Scientist: The target is a GHMP kinase C-terminal domain-containing protein from Chloroflexota, possibly just one domain of it: MTLVIGDTGIASPTSVTVGDVRRGWQAEPQRYETIFDAVGRIVYAARDAVQSGDVAALGRLMDENHALLHEMGVSSVELDRLCAAARQAGALGAKLSGGGRGGNMIALAREAEVESVEQALTAAGARRVVTTVVEPKQN

The starting binder is a nanobody, numbered sequentially along its chain: EVQLVESGGGLVQPGGSLRLSCAASGGTFDFNFMGWFRQAPGKEREFVAAILLDGGPTAYADSVKGRFTISADNSKNTAYLQMNSLKPEDTAVYYCAKIDLFLDADWGQGTLVTVSS

The two are predicted to dock like this:
């Protein structure tokens, strides 16, 4: 499977968003119960999709994950724009990434759509776009 | 690389109590959620309880409210689940999770809780 990585060039320190998450959780505890239920279901379904090679299902689970992150207030206008642009260009799914220094999103794409997704991310304001092929087994 | 060490599972009679522990080590110890999920045979993994490790808010599934209490020791990156008034329907493998603000989770291998006469 192929990942297209968009970098906003904006480092988002996690401490900036923790206060918003704390306040939201305290105000609406049941909303976070629903979010954590979704986390459990997404992890279960993602394991199944990887084992069966169902990349379309994996893409949909990535979108669902990003929607939860947006609901929690941990996304940004820039990251939401990049994810939407990737989906409109044919990505199977897109979500912000917690890896590295923050400020990144990842999109899952079939080989045929990779160039379209790369161009869409650049047009949507990504400062850097990197593509990598990820396989379940690397031998 | 995050490692989660779970303990405290076992066999208990209905109405009994157990205390589960989950210690996280390795990786980054930024603000994170620690949580407990459970999975009965043939069922989906379901949420039980979560806590923000800086001593922040907690959340519980409706099925355990009033019976289970999650707590944390931030100096040890450890979450605890006090389970009181246990019922046969609480029988499951209990998984600890460390969940970051991006909802990426690291999971323990699980500890079995059996509630039976």
């Amino acid at each position: 499977m192929t990942l297209v990585i968009g970098d906003t060039g904006i480092a988002s320190p996690t401490s900036v968003t923790v206060g918003d998450v704390r306040r939201g959780w305290q105000a609406e505890p049941q909303r976070y119960e629903t979010i954590f239920d979704a986390v459990g279901r997404i992890v279960y379904a993602a394991r199944d999709a990887v084992q069966s090679g169902d990349v379309a299902a994996l893409g949909r689970l990535m979108d669902e994950n990003h929607a939860l992150l947006h609901e929690m207030g941990v996304s940004s206008v820039e990251l939401d724009r990049l994810c939407a642009a990737a989906r409109q260009a044919g990505a199977l799914g897109a979500k912000l990434s917690g890896g590295g220094r923050g400020g990144n999103m990842i999109a899952l794409a079939r080989e045929a759509e990779v160039e379209s997704v790369e161009q869409a991310l650049t047009a949507a304001g990504a400062r850097r776009v990197v593509t990598t092929v990820v396989e379940p087994k690397q031998n | 690389e995050v490692q989660l060490v779970e303990s405290g599972g076992g066999l208990v009679q209905p109405g009994g109590s157990l205390r589960l522990s989950c210690a996280a080590s390795g990786g980054t110890f930024d603000f994170n959620f620690m949580g407990w999920f459970r999975q009965a045979p043939g069922k989906e993994r379901e949420f039980v309880a979560a806590i923000l490790l800086d001593g922040g808010p907690t959340a519980y599934a409706d099925s355990v409210k009033g019976r289970f209490t999650i707590s944390a020791d931030n100096s040890k990156n450890t979450a605890y689940l006090q389970m009181n008034s246990l019922k046969p329907e609480d029988t499951a493998v209990y998984y600890c999770a460390k969940i970051d603000l991006f909802l990426d989770a690291d999971w323990g291998q699980g500890t079995l809780v059996t509630v039976s006469s």

How does it sit?

Colleague: Every structure here, and every gain, loss or tie, is a computed estimate rather than a measurement. The nanobody lies across the target's helices. Its F33, in CDR1, meets target V21, W25, F36 and M72, while CDR2 gathers around target R22 and W25. In CDR3, L103 nestles among target V39, L68, L69 and M72, and D104 pairs with target K95. Framework residues F37, F47 and W107 extend the contact.

Scientist: The first round swaps G to E at position 55 and T to V at position 58. Does that weaken the interaction?

Colleague: No, the predicted interaction is essentially unaffected, so the start remains our working design. Both sites are on the fringe of CDR2. G55 grazes target R22, but the glutamate finds no lasting partner despite that nearby positive charge. V58 only brushes target W25, as threonine does.

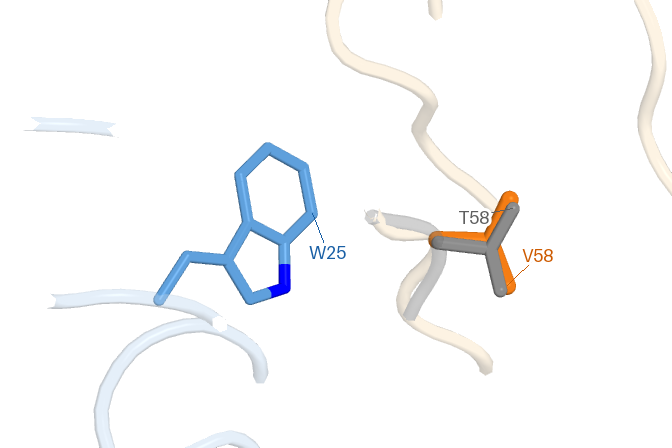
The swap of T to V at position 58 beside target W25, with the old side chain gray, the new one orange and target residues blue. Each close-up shows one of several predicted models, with close polar atoms joined by dashes; some don't hold up in repeat predictions, and the text doesn't count them.

Scientist: Would a variant with I to V at position 51 and A to F at position 59 outcompete the working design?

Colleague: No, it would be expected to lose. Binder position 51 gives up a faint touch on target W25. F59 reaches beyond W25 to target P29, Y32, E33 and F36, but binder F33, A50 and L52 each lose a contact. The ring may gain its reach by displacing its neighbours.

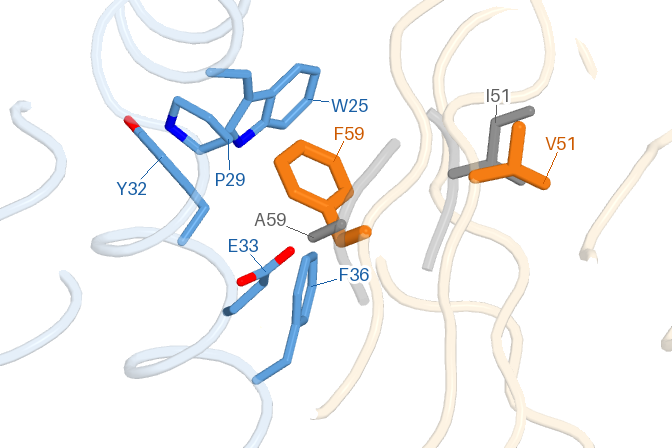
The swaps of A to F at position 59 and I to V at position 51, with target W25, Y32, E33 and F36.

Scientist: Do D to N at position 30 and A to N at position 59 make the binder stickier?

Colleague: No, less sticky in the model. Binder position 30, in CDR1, has no stable contact either way. N59 adds target E33 to W25, while binder A50 loses target F36, though other contacts form elsewhere. Position 59 may prefer something small, but neither replacement comes alone.

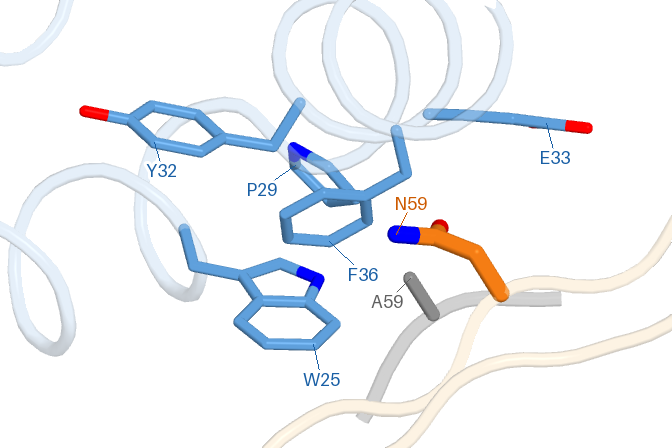
The swap of A to N at position 59, with target W25, E33 and F36.

Scientist: With G to N at position 56 and I to M at position 99, does it bind less or more avidly?

Colleague: About equally avidly, by prediction. N56, in CDR2, only skims target R22 and Q26. In CDR3, methionine rests on target F36 just as isoleucine does, one hydrophobic side chain standing in for another.

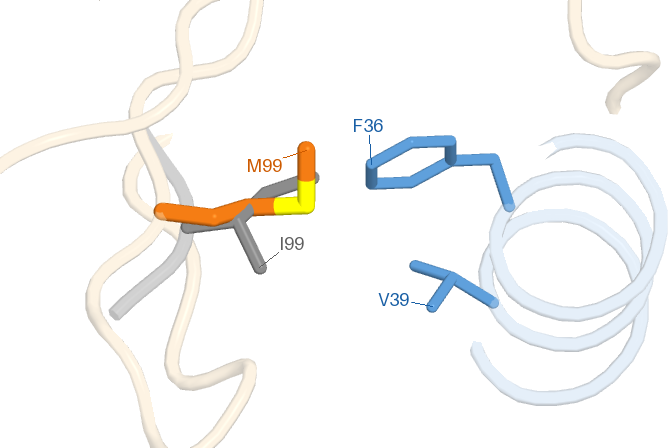
The swap of I to M at position 99, with target F36 and V39.

Scientist: Is binding lost with D to E at position 104?

Colleague: No, predicted binding is preserved. The longer acid keeps the salt bridge to target K95, so either length seems workable here. Binder L101 trades target V18 for V74, and binder F31 picks up target V21. With no clear gain, the working design stays.

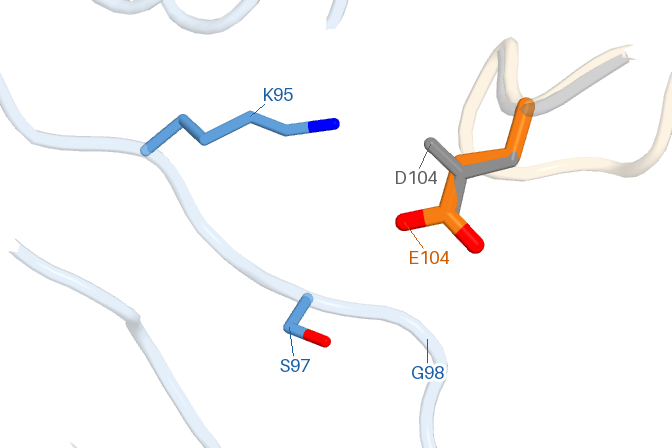
The swap of D to E at position 104, with target K95, S97 and G98.

Scientist: Tell me what L to Y at position 52 and F to L at position 102 do to affinity.

Colleague: They leave computed affinity about unchanged. Y52 keeps leucine's contacts with target R22 and W25 and adds a hydrogen bond to the backbone of target V18. L102, in CDR3, still lies on target L96 and G98 and adds S97. The extra contacts bring no evident benefit.

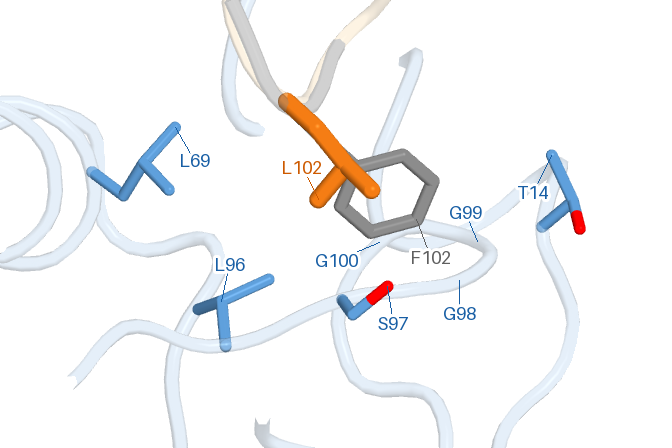
The swap of F to L at position 102, with target L96, S97 and G98.

Scientist: Do I to M at position 51 and T to L at position 58 weaken the interaction?

Colleague: Yes, the prediction is weaker, and the variant has no reliable placement on the target. Both original residues only graze target W25, so their contacts don't explain it. The shape of CDR2 might be disturbed.

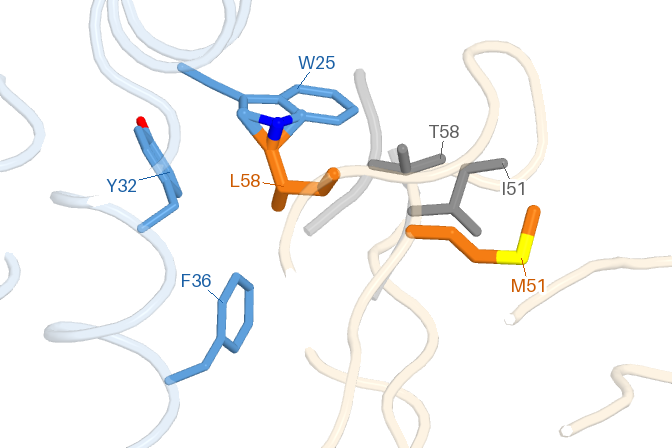
The swaps of T to L at position 58 and I to M at position 51, with target W25, Y32 and F36.

Scientist: Would L to D at position 52 with P to K at position 57 outcompete the working design?

Colleague: No, plausibly it would lose, and the model cannot place it with confidence. Binder L52 normally lies against target R22 and W25, and P57 against W25 and Q26. Putting charges in place of both nonpolar side chains probably suits the tryptophan's flat face poorly.

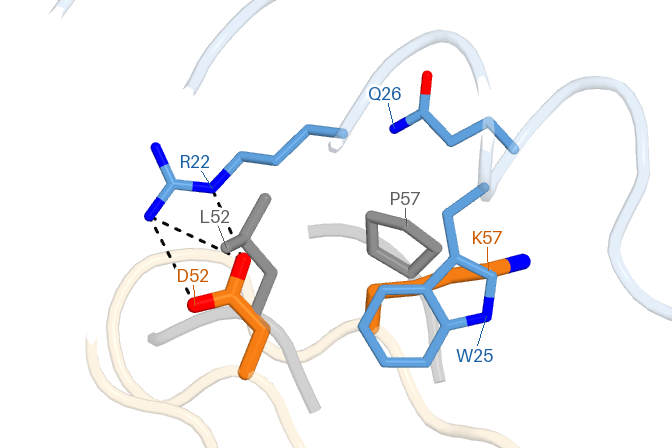
The swaps of P to K at position 57 and L to D at position 52, with target R22, W25 and Q26.

Scientist: Does F to S at position 102 make it stickier?

Colleague: Yes, it is predicted to be stickier, and this becomes the working design. Phenylalanine leans on target L96 and G98. Serine sits against target S97, and its backbone hydrogen-bonds to target K95. A small polar residue may fit more closely where the target's strand runs into a glycine-rich loop.

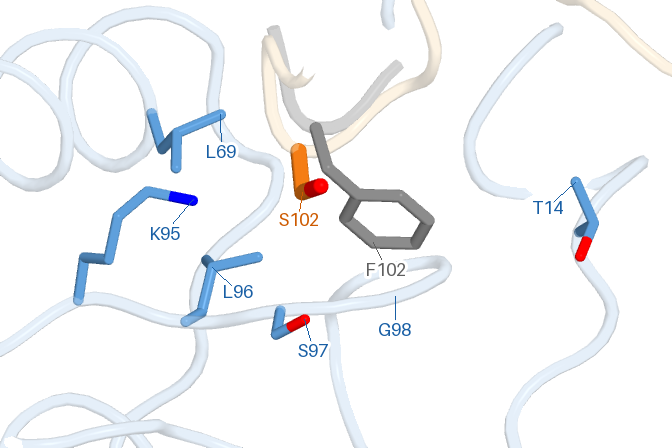
The swap of F to S at position 102, with target K95, L96, S97 and G98.

Scientist: With F to Y at position 33 and P to F at position 57, is binding less or more avid?

Colleague: Far less avid, the model says. F57 touches the same target residues as proline now does: R22, W25 and Q26. Y33, however, keeps only target F36, losing V21, W25 and M72. Its hydroxyl may be unwelcome in that hydrophobic patch, though either swap could contribute.

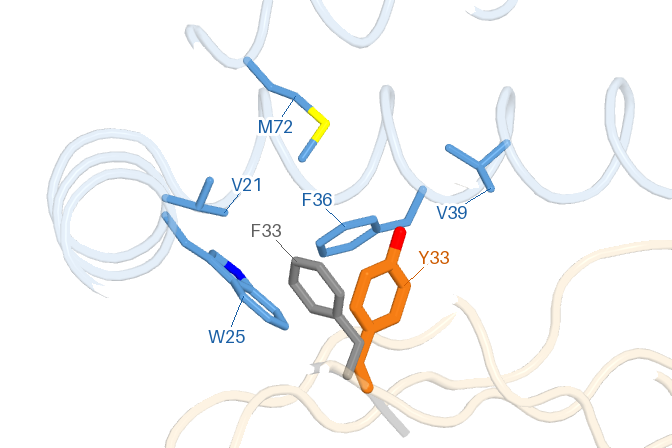
The swap of F to Y at position 33, with target V21, W25, F36 and M72.

Scientist: Is binding lost with L to R at position 52 and L to V at position 103?

Colleague: Yes, predicted binding declines steeply, and no trustworthy pose emerges. Arginine would bring a positive charge next to target R22. Valine may be too short to fill leucine's place among target V39, L68, L69 and M72. We can't separate the two effects.

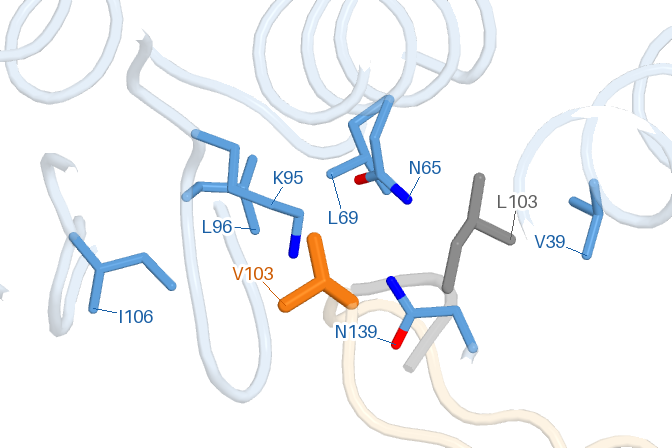
The swap of L to V at position 103, laid onto the earlier design's pose, with target V39, N65 and L69.

Scientist: What do L to Y at position 101 and S to R at position 102 do to affinity?

Colleague: They lower the computed affinity sharply. Binder position 101 leaves target T17 and V18, and the tyrosine instead hydrogen-bonds to the backbone of target G98. R102 keeps the backbone bond to target K95, so that bond alone is no guarantee. Lost helix packing or crowding at the target's loop could be responsible.

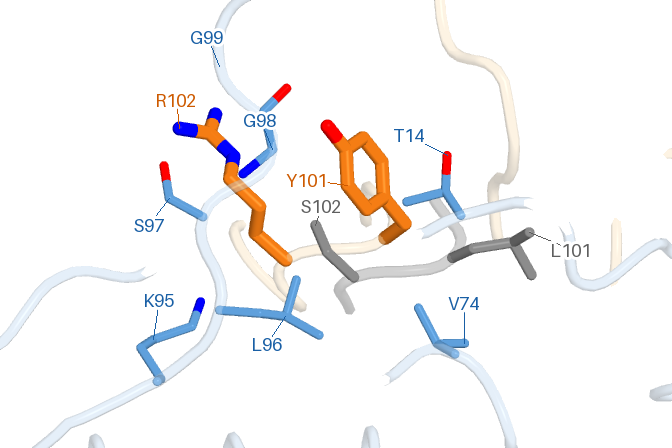
The swaps of L to Y at position 101 and S to R at position 102, with target K95, S97 and G98.

Scientist: Do P to N at position 57 and D to E at position 104 weaken the interaction?

Colleague: No, the modelled interaction tightens, and both enter the working design. N57 stays on target W25 and hydrogen-bonds to the backbone of target R22, which proline, having no donor, cannot do. E104 keeps the bridge to target K95. Its earlier tie points toward the asparagine, but that comparison predates binder S102.

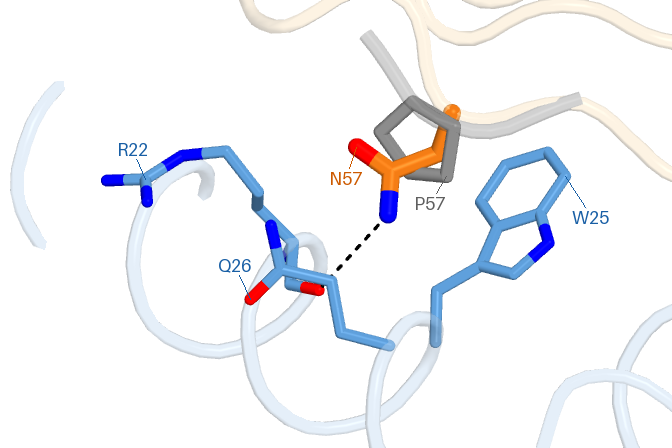
The swap of P to N at position 57, with target R22, W25 and Q26.

Scientist: Would F to D at position 31 with A to V at position 105 outcompete that design?

Colleague: Yes, the prediction says it would, so we carry both forward. In CDR1, D31 keeps the contact with target T14 but gives up V18. In CDR3, V105 reaches target V43, which alanine does not steadily touch. That hydrophobic pairing may help, as might removing a partly exposed ring; neither is isolated.

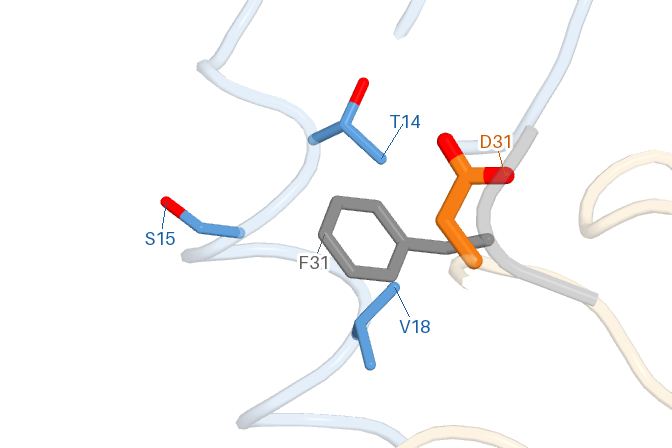
The swap of F to D at position 31, with target T14, S15 and V18.

Scientist: Do N to K at position 57 and S to I at position 102 make it stickier?

Colleague: No, it is expected to be much less sticky. K57 touches target W25 and Q26 but lacks the bond to R22's backbone. I102 touches only target G98, forfeiting serine's bond to K95 and the one it now makes to G99. Binder L103 also loses a backbone bond to target N65. Nonpolar contacts gained elsewhere apparently don't compensate.

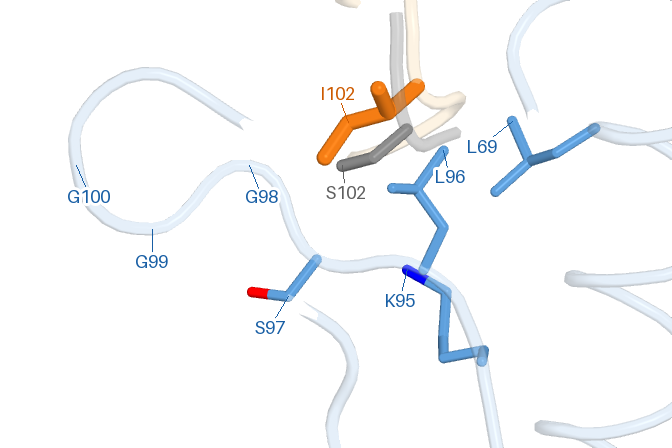
The swap of S to I at position 102, with target K95, S97, G98 and G99.

Scientist: Does the variant with A to E at position 50 bind less or more avidly?

Colleague: Less avidly, as modelled. This CDR2 alanine sits against target F36. Glutamate touches both F36 and W25, but those aromatic rings offer no countercharge, so burying an acid there is probably costly.

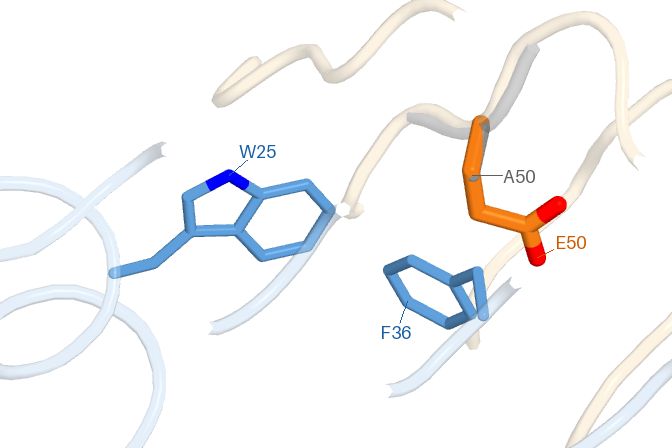
The swap of A to E at position 50, with target W25 and F36.

Scientist: Is binding lost with N to Y at position 57 and L to V at position 103?

Colleague: Yes, computed binding falls a long way. Y57 trades the bond to target R22's backbone for one to Q26. V103 still touches target V39 and L69, but loses L68, M72 and the hydrogen bond to N65. Both variants with this valine fare very poorly, which suggests an underfilled pocket, though each has a second swap.

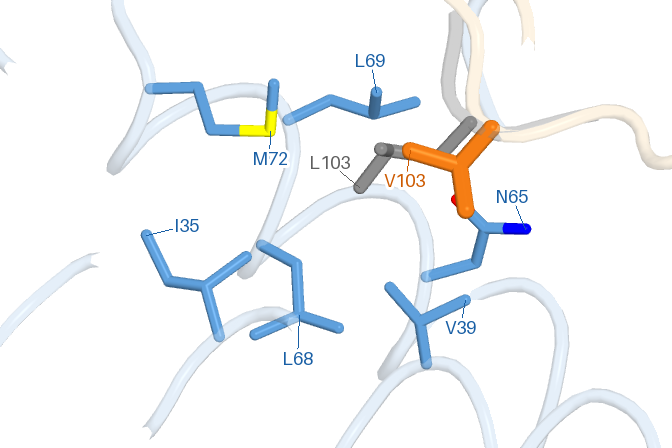
The swap of L to V at position 103, with target V39, N65, L68, L69 and M72.

Scientist: Tell me what N to P at position 57 and E to D at position 104 do to affinity.

Colleague: They lower predicted affinity. Restoring proline removes the bond to target R22's backbone, and binder D54 loses its salt bridge to R22. D104 still pairs with target K95 but lacks the hydrogen bond glutamate now makes to target S97. This supports keeping N57 and E104 together.

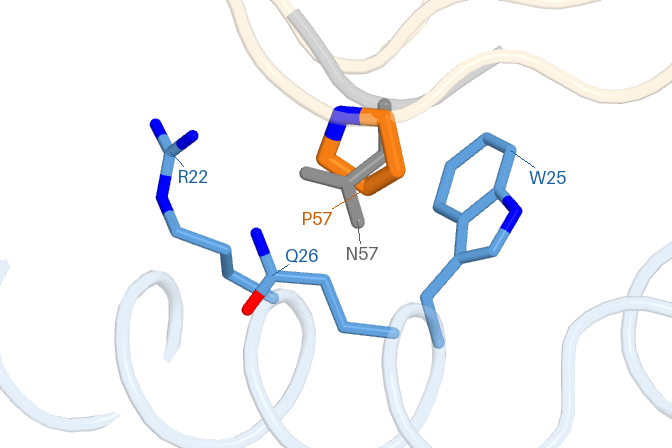
The swap of N to P at position 57, with target R22, W25 and Q26.

Scientist: Which design comes out best overall?

Colleague: The one with D31, N57, S102, E104 and V105. It is predicted to bind far better than the start, with a confidently modelled interface: EVQLVESGGGLVQPGGSLRLSCAASGGTFDDNFMGWFRQAPGKEREFVAAILLDGGNTAYADSVKGRFTISADNSKNTAYLQMNSLKPEDTAVYYCAKIDLSLEVDWGQGTLVTVSS

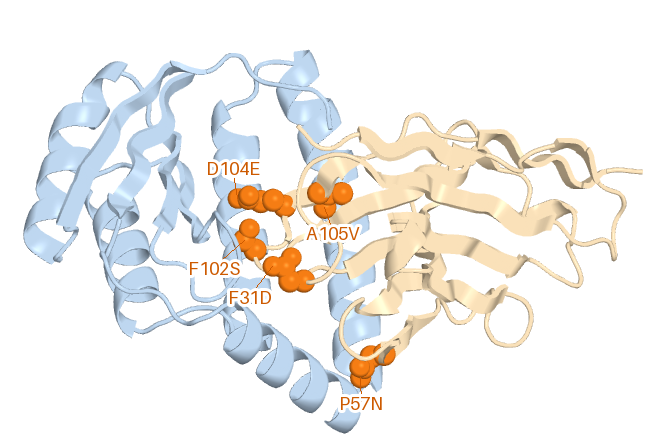
The whole final complex, with the target pale blue, the binder pale orange and the side chains that differ from the start as orange spheres.

Scientist: So what does this target want from a binder?

Colleague: The predictions favor a hydrophobic centre with well-placed hydrogen bonds around it. On the binder, that means F33 against target V21, W25, F36 and M72, and L103 reaching target L68 and M72. They favor small residues at 50 and 59, leucine at 101, and uncharged packing at 52. Around these, N57 bonds to target R22's backbone, S102 fits the glycine-rich loop, and acids at 54 and 104 pair with target R22 and K95. D31 and V105 are favored as a pair.

The clearest single-swap lessons are to choose serine over phenylalanine at 102 and avoid glutamate at 50. Paired swaps also caution against tyrosine at 33, valine at 103, charge at 52, and lysine or aromatic rings at 57.